User: The target is a NifB/NifX family molybdenum-iron cluster-binding protein from Psychrobacter.

Target sequence: MKIAITSQNKKHITAHAGKCRKFWLFDIVDNELVSKELIELPKEASIRASGQMPDELQGIDKFITSGMGDGMKRRLLSVNIDCEITEMVLVEDWLANHLN

Starting nanobody, numbered sequentially along the chain: QVQLVESGGGSVQAGGSLRLSCAASGVISSLDGMGWFRQAPGKQREFVAAIDLEGGGTYYADSVKGRFTITRDNAKNTMYLQMDSLKPEDTAVYYCNAYRVDRSNEVYDYWGQGTQVTVSS

Co-folded model of the target and the binder:
């Protein structure tokens, strides 16, 4: 399962306020973290700004953020991506709570 | 390789204000962010506030929003936490934090020694 988490400051789960360009991409198999990668999109290429899913986020199963608009939710649902809105917590704490 | 020195802690009565400072030195050019955590006796260290060193975005725990303000002086490599409308629940040791993410996508944290903040009712 591939999970993208919005993280503009690289440390916390941040909101997707239409301009978030930084994401942690996690690959999880059998409740184990297989890989992690920080994805940084070009400046004018946020998901909202581009109007299409960036290549770097193709094939994700789940999108996690501390906030997003309804337009973004509908876009993700239309391409069969599960969305979760959560509180702004440390990404590492979120992982620890969801990998056990 | 990164040294963080906090100052500005102390004792105040509820409703009072304090300003914490954190001076960063050493190999600081690769830092991605700085922030404040706090730990009360018998509790886990908790997030308070952070500032993204790229673009200056700020982030706050819900318990301090509207009362605390994080700022940074880039020229001095110093971060500040203005704490207003202090409550007894804010009593803790406050730790300065700095972090970077390396090319292998590992997050490295640096911590100060902590400064005590005591808010009496």
């Amino acid at each position: 399962m591939k999970i993208a988490i919005t993280s503009q400051n690289k440390k916390h789960i941040t909101a997707h306020a239409g301009k978030c360009r930084k994401f942690w991409l996690f690959d999880i198999v059998d409740n184990e973290l297989v890989s992690k990668e920080l994805i940084e999109l070009p400046k004018e290429a946020s998901i909202r700004a581009s109007g299409q899913m960036p290549d770097e986020l193709q094939g994700i199963d789940k999108f996690i953020t501390s906030g997003m608009g309804d337009g973004m939710k509908r876009r993700l649902l239309s391409v069969n991506i599960d969305c979760e809105i959560t509180e702004m917590v440390l990404v590492e704490d979120w992982l620890a709570n969801h990998l056990n | 390789q990164v040294q963080l020195v906090e100052s500005g802690g102390g004792s105040v009565q509820a409703g009072g204000s304090l300003r914490l400072s954190c001076a960063a030195s050493g190999v600081i050019s690769s830092l991605d962010g700085m922030g404040w955590f706090r730990q009360a006796p018998g509790k886990q260290r908790e997030f308070v506030a952070a500032i993204d060193l790229e673009g200056g975005g700020t982030y706050y725990a819900d318990s301090v929003k509207g009362r605390f303000t994080i700022t940074r002086d880039n020229a001095k490599n110093t971060m500040y936490l203005q704490m207003d409308s202090l409550k007894p629940e804010d009593t803790a040791v406050y730790y300065c934090n700095a972090y970077r993410v390396d090319r292998s996508n590992e997050v490295y944290d640096y911590w100060g020694q902590g400064t005590q903040v005591t808010v009496s009712s």

All structures and binding changes here are computed predictions, not lab measurements.

Say we put E54D/Y99R/V101L into the binder. Gain, loss, or no real change in binding?

Expert: A large predicted loss. In the starting design, our first reference, E54 in CDR2 forms a salt bridge with the target's K22. In CDR3, Y99 hydrogen-bonds to the backbone of target N9 and lies against K11, while V101 rests on target K10 and W24. The mutant cannot be placed reliably. Arginine beside target lysines may be unfavorable, but the three effects cannot be separated.

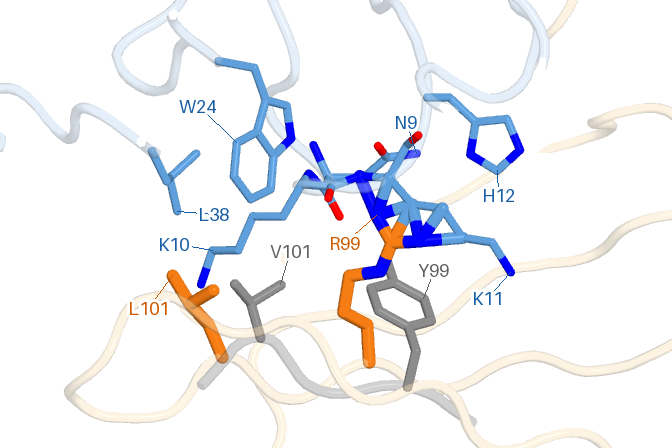
Y99R and V101L near target N9, K10, K11 and W24, with old side chains gray, new ones orange and target residues blue. In every panel, a dashed line is a polar contact in that particular model; the text follows the consensus of the predictions, so the two can differ.

User: Is the N105Y mutant going to bind the target worse?

Expert: No, it is predicted to bind better. N105 in CDR3 touches the target's W24 and E37 and hydrogen-bonds to the backbone of K36 and L38. Tyrosine keeps a backbone hydrogen bond to K36 and lies against all four residues. Its broad ring probably covers this partly hydrophobic strand surface better than a small amide. N105Y becomes the reference.

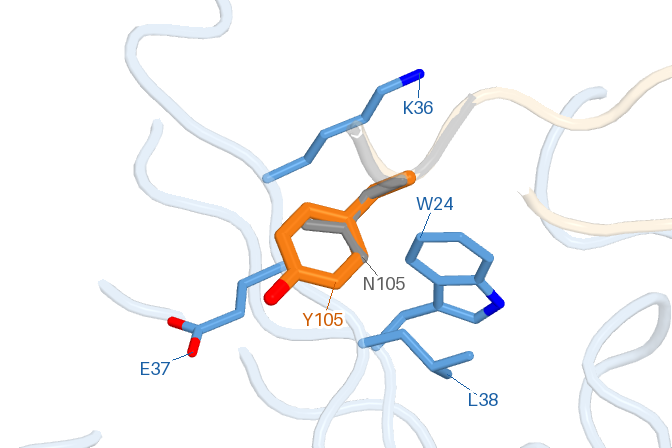
N105Y with target W24, K36, E37 and L38.

User: Is binding lost with D32E/Y59K/D109I?

Expert: Yes, predicted binding declines sharply, with no dependable binding mode. In the reference, D32 in CDR1 pairs with the target's K10, D109 in CDR3 pairs with K11, and Y59 in CDR2 covers target N9, T14 and M88. The mutant lengthens one acid, removes the other and swaps the ring for a positive charge. Any of these could contribute.

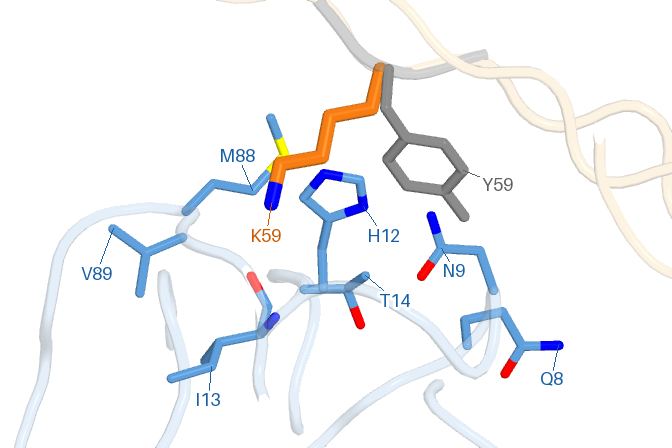
Y59K laid onto the reference's pose, near target N9, T14 and M88.

User: Is D32H/D52I/Y99T an upgrade over the reference?

Expert: No, it's a large predicted downgrade, and its position on the target is uncertain. Histidine is a poor stand-in for D32's charge beside target K10. Isoleucine replaces D52, a CDR2 acid touching target N9, and threonine is probably too short for Y99's contacts with N9 and K11. All three face the same polar target loop, and none can be singled out.

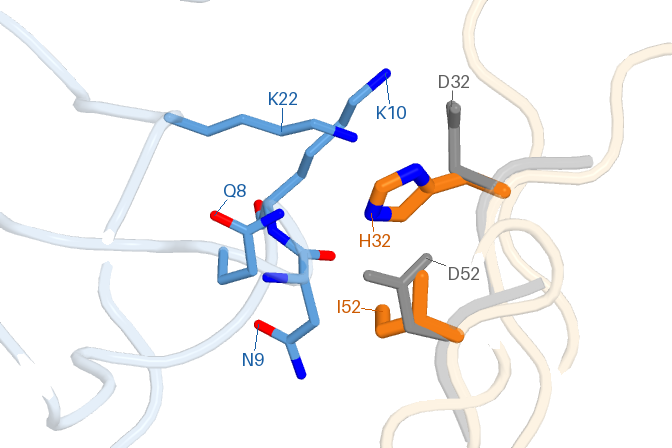
D32H and D52I laid onto the reference's pose, near target Q8, N9, K10 and K22.

User: Suppose the binder carries E54K/Y59M/Y99Q. Gain, loss, or no real change?

Expert: A large loss is predicted, with no trustworthy pose. In the current reference, E54 forms salt bridges with both R21 and K22 of the target, though it also sits near the acidic E40. Lysine would face those two positive residues. The mutant also gives up both tyrosine rings that touch target N9, so charge reversal is only one candidate cause.

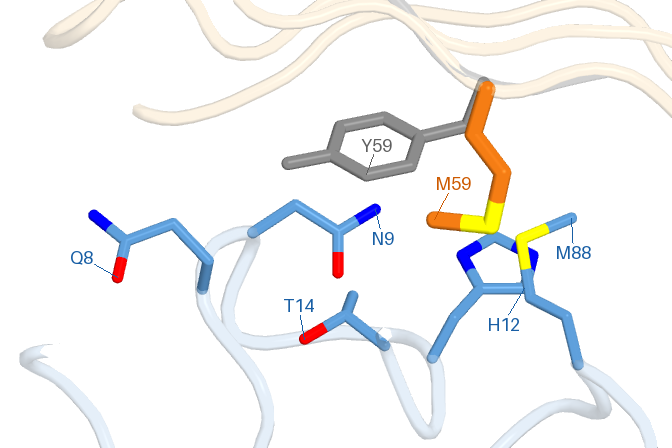
Y59M laid onto the reference's pose, near target N9, T14 and M88.

User: Will E106K bind the target worse?

Expert: Yes, far worse in the prediction. E106 in CDR3 forms a salt bridge with the target's K36, whereas lysine makes no stable contact with the target. Turning an attraction into a likely repulsion is a plausible cause, and this single substitution points to a preference for an acid here.

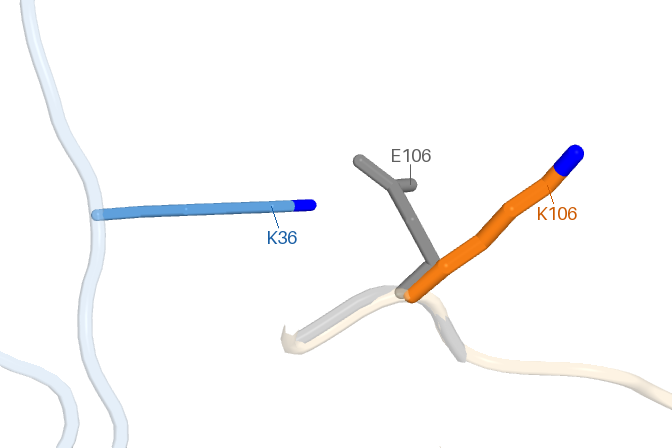
E106K with target K36.

User: Does G55D cost any binding?

Expert: No, predicted binding improves. G55 in CDR2 has no lasting contact with the target, while aspartate reaches the target's Q8 and forms a hydrogen bond. A short acid can accept a hydrogen bond from glutamine, and it may also suit the positive charge nearby. G55D joins N105Y in the reference.

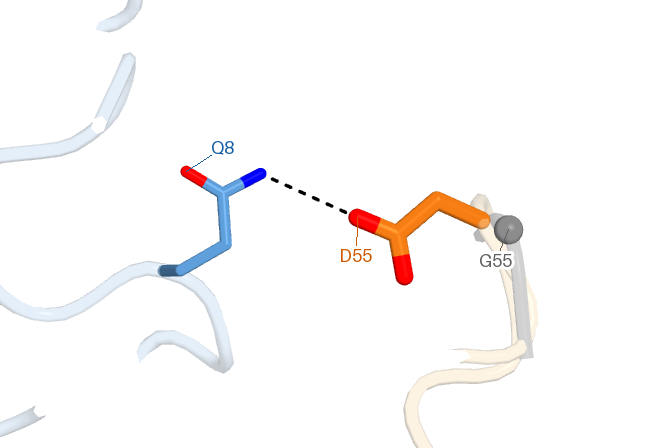
G55D with target Q8.

User: Is Y59V an upgrade?

Expert: No, it's a predicted downgrade. Valine still touches the target's N9, T14 and M88 and adds Q8, but its surroundings rearrange. The binder's framework F37 moves from target L90 to H12. Binder D52 leaves N9 and pairs with K22, E54 loses K22, and D55 pairs with R21. The smaller side chain may let the binder settle into a less favorable position, despite the new contacts.

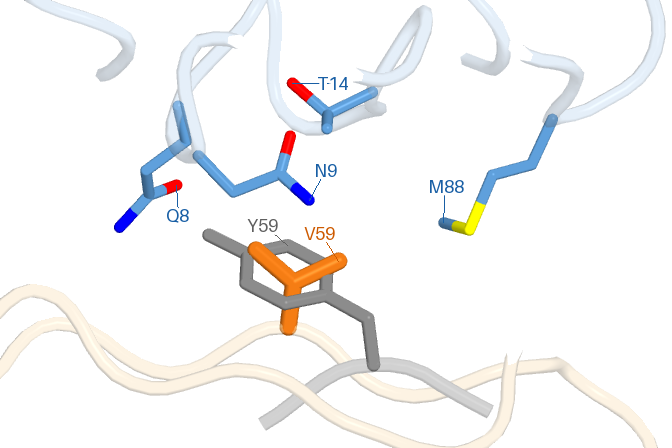
Y59V with target Q8, N9, T14 and M88.

User: Say we engineer in D52E/Y59M/Y99P. Does binding rise, fall or hold?

Expert: It is predicted to fall steeply, and no reliable complex emerges. D52, Y59 and Y99 all touch the target's N9 in the reference. The mutant lengthens the acid and removes both rings, and proline may also distort CDR3. Disrupting the fit around N9 is a reasonable explanation, without identifying which substitution matters most.

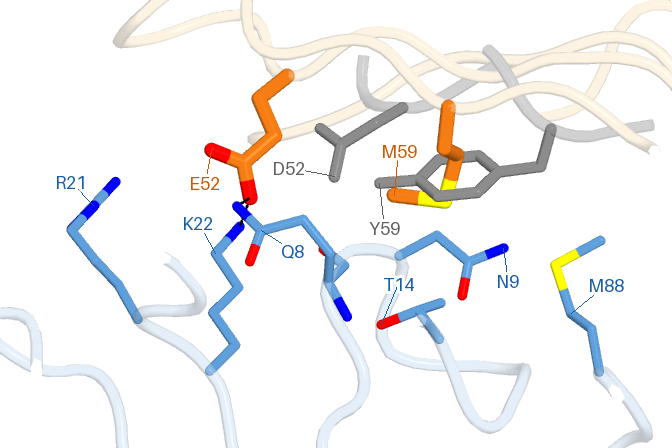
Y59M and D52E near target Q8, N9, T14, K22 and M88.

User: Is E54P/Y59F/Y99W going to be a weaker binder?

Expert: Yes, it is predicted to be weaker. The aromatic replacements keep their predecessors' contacts: F59 also reaches target Q8, and W99 retains the hydrogen bond to N9's backbone. Proline, however, gives up E54's salt bridges and only grazes target K22. Binder D52 now engages Q8 and K22, and D55 pairs with R21, while F37 loses target L90. The neighboring acids may partly compensate for E54, though no substitution is isolated.

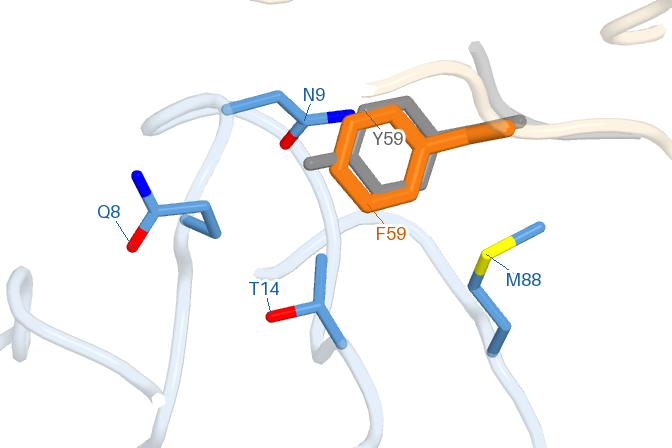
Y59F with target Q8, N9, T14 and M88.

User: Is binding lost with E54D/V101Y/Y105K?

Expert: Yes, predicted binding drops a long way. The shorter D54 keeps target K22 but loses R21. Y101 adds target L38 to its K10 and W24 contacts, while K105 only brushes the surface Y105 covered. Binder V107 also loses target W24, and F37 loses L90. A poorer CDR3 fit around W24 may be responsible, along with the missing salt bridge.

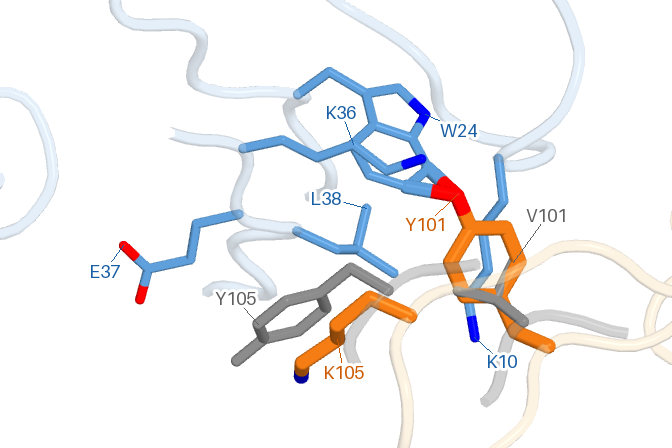
Y105K and V101Y with target K10, W24, K36, E37 and L38.

User: Does I28T/R100Y/V107I improve on the reference?

Expert: Yes, it's a predicted upgrade. In CDR3, I107 keeps valine's contact with the target's W24 and extends to E92. Position 28 in CDR1 and position 100 in CDR3 make no consistent target contact before or after. Isoleucine's extra reach is the visible difference, but removing R100's charge near a lysine-rich surface or altering loop shape could also help. All three enter the reference together.

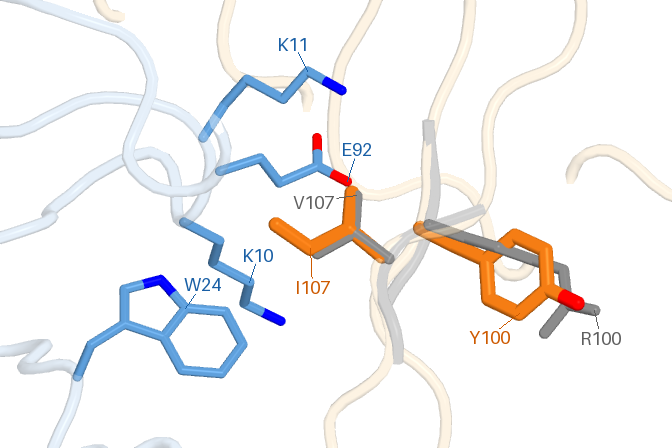
V107I and R100Y near target K10, K11, W24 and E92.

User: Say we introduce S104G. Gain, loss, or no real change?

Expert: No real change is predicted. S104 in CDR3 only skims the target's K36, and glycine does the same. The serine side chain appears to contribute little, and the reference keeps it.

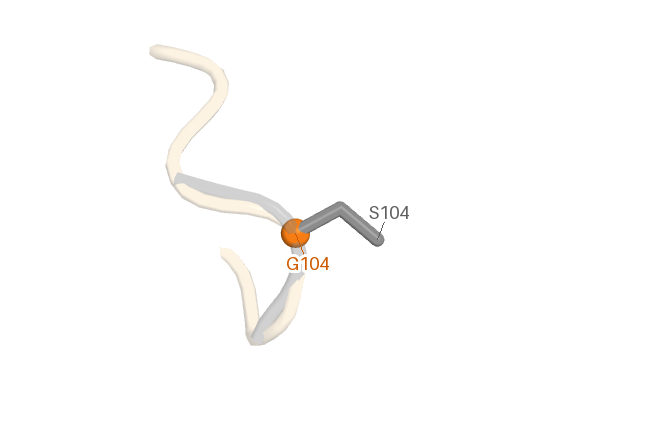
S104G, with no target residue close enough to be drawn.

User: Is the Y59E mutant going to bind worse?

Expert: Yes, worse according to the prediction. Glutamate keeps the contact with target M88 but loses N9 and T14. Along with Y59V, this suggests that a broad ring suits these uncharged residues better than a small hydrophobic side chain or an acid.

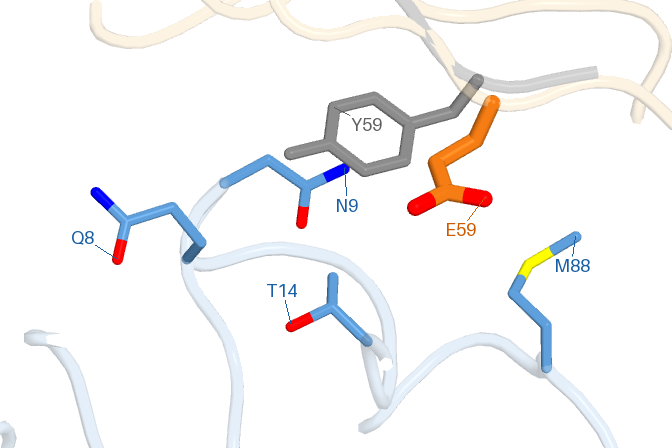
Y59E with target Q8, N9, T14 and M88.

User: Is binding lost with V101L alone?

Expert: Yes, predicted binding declines steeply. Leucine keeps target K10 and W24 and adds L38, and binder N97 gains a hydrogen bond to K11. However, binder I107 loses both W24 and E92, and E54 loses R21. The longer side chain seems to displace its neighbor, as tyrosine may have done here earlier. It could also account for part of the first mutant's loss.

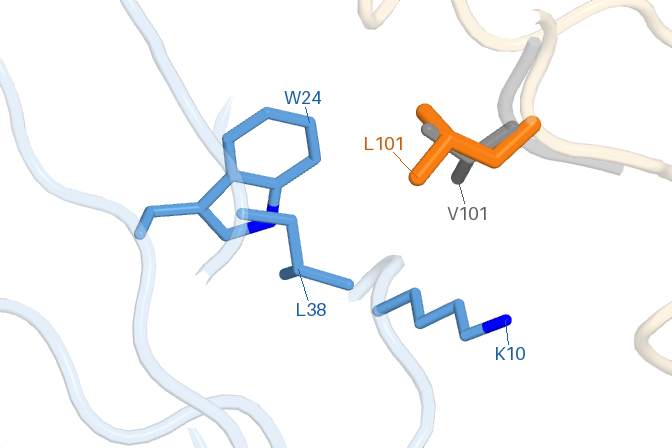
V101L with target K10, W24 and L38.

User: Is T28I/S104G/I107R an upgrade over the reference?

Expert: No, it's a large predicted downgrade, with no credible placement on the target. Position 28 has no regular target contact, and S104G alone changes little. That makes I107R the leading suspect, though it is not isolated. Arginine could in principle pair with target E92, but it replaces a compact hydrophobic contact on W24 and brings positive charge near K10 and K11.

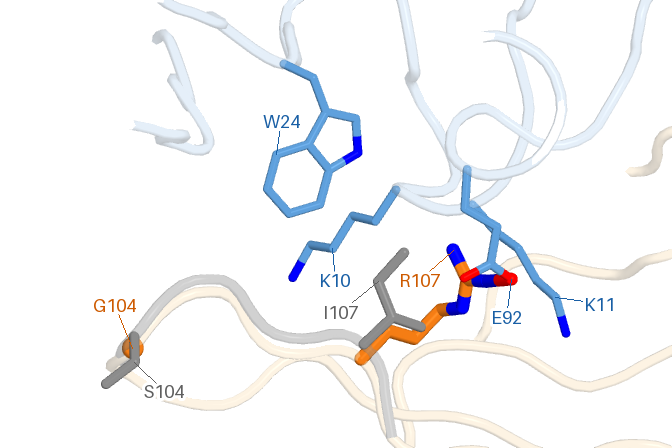
I107R and S104G, shown with target K10, K11, W24 and E92.

User: Suppose we make Y59F/Y105L/D109S. Gain, loss, or no real change?

Expert: A large predicted loss. F59 keeps tyrosine's contacts. L105 holds target W24, K36 and E37, including the backbone hydrogen bond, but loses L38. S109 trades the salt bridge with target K11 for a hydrogen bond, and binder E54 loses R21. Reduced coverage and weaker charge pairing may add up, but their shares are unknown.

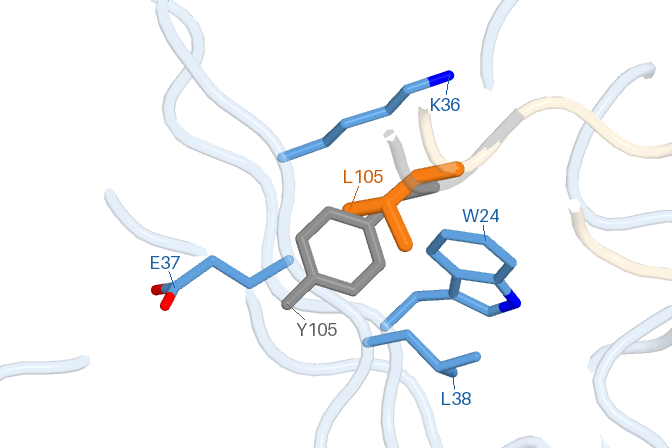
Y105L with target W24, K36, E37 and L38.

User: Will D109I by itself bind worse?

Expert: Yes, it is predicted to bind far worse, without a convincing pose. Isoleucine cannot form D109's salt bridge with the target's K11. It also removes a negative charge close to target E92, but any relief there appears too small to compensate. This substitution may likewise explain much of the loss with D32E/Y59K/D109I.

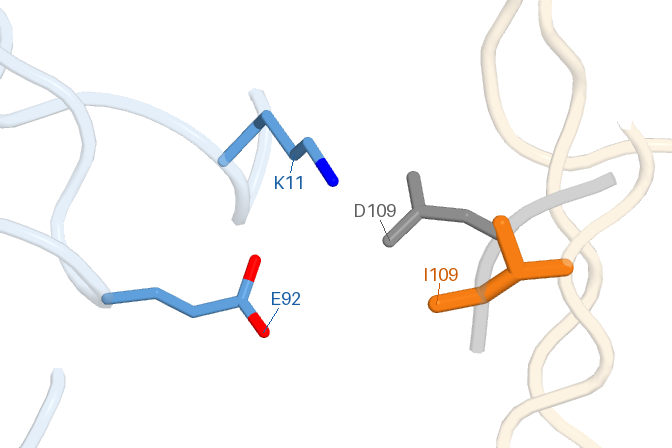
D109I laid onto the reference's pose, near target K11 and E92.

User: Is binding lost with E54N/D55Y/Y105K?

Expert: Yes, a large decline is predicted. N54 loses the salt bridges with target R21 and K22 and only grazes K10. Y55 gives up the hydrogen bond to Q8 for glancing contact with K22 and E40. K105 still lies against target W24, K36 and L38, but loses E37 and the backbone hydrogen bond. Removing two acids and adding a lysine probably suits this basic surface poorly, although the effects cannot be separated.

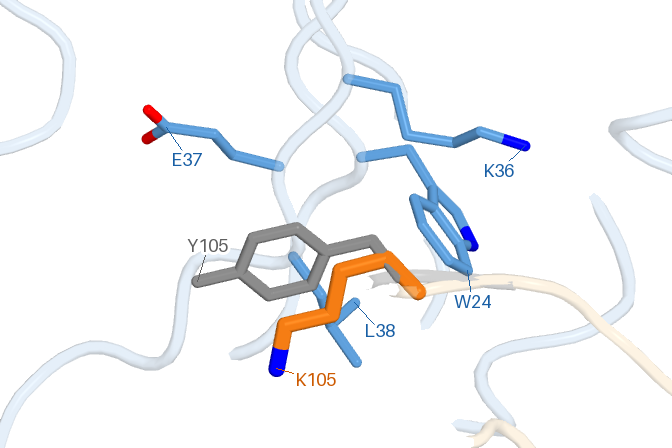
Y105K with target W24, K36, E37 and L38.

User: Which design comes out best, and what does this target want from a binder?

Expert: The best is I28T/G55D/R100Y/N105Y/V107I, predicted to bind far better than the start, with a confidently modelled interface.

Its sequence: QVQLVESGGGSVQAGGSLRLSCAASGVTSSLDGMGWFRQAPGKQREFVAAIDLEDGGTYYADSVKGRFTITRDNAKNTMYLQMDSLKPEDTAVYYCNAYYVDRSYEIYDYWGQGTQVTVSS

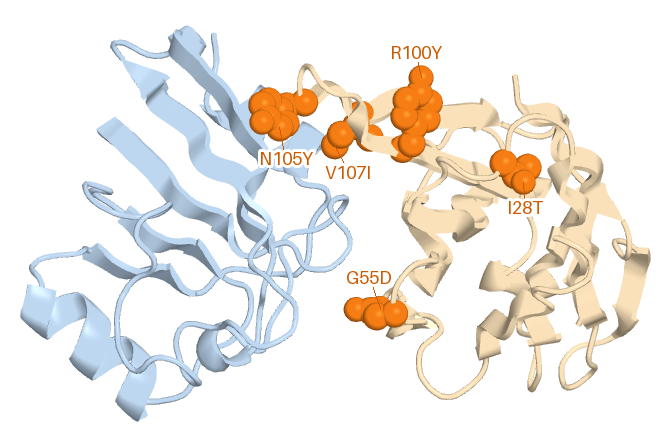
The final complex, with the target pale blue, the binder pale orange and side chains that differ from the start as orange spheres.

The predictions favor acids facing the target's basic residues. The clearest cases are binder E106 with K36 and D109 with K11. Binder D32 with K10 and E54 with R21 and K22 fit the pattern, though they change only in combinations. An aspartate at binder position 55 helps, probably by reaching target Q8.

Around the target's W24, they favor a closely fitted CDR3 cluster: a compact valine at 101, a broad tyrosine at 105, and isoleucine at 107, whose benefit is not separated from I28T and R100Y. Around target N9, they favor tyrosine at binder position 59, spanning T14 and M88. Binder D52 and Y99 complete that patch, while framework F37 and F47 meet target L90, H12 and M88, though none of these four is varied alone.

The predictions argue against removing or reversing the paired acids, enlarging position 101, and replacing the ring at 59 with a small or acidic side chain. An added contact is a poor guide when it comes at the expense of its neighbors.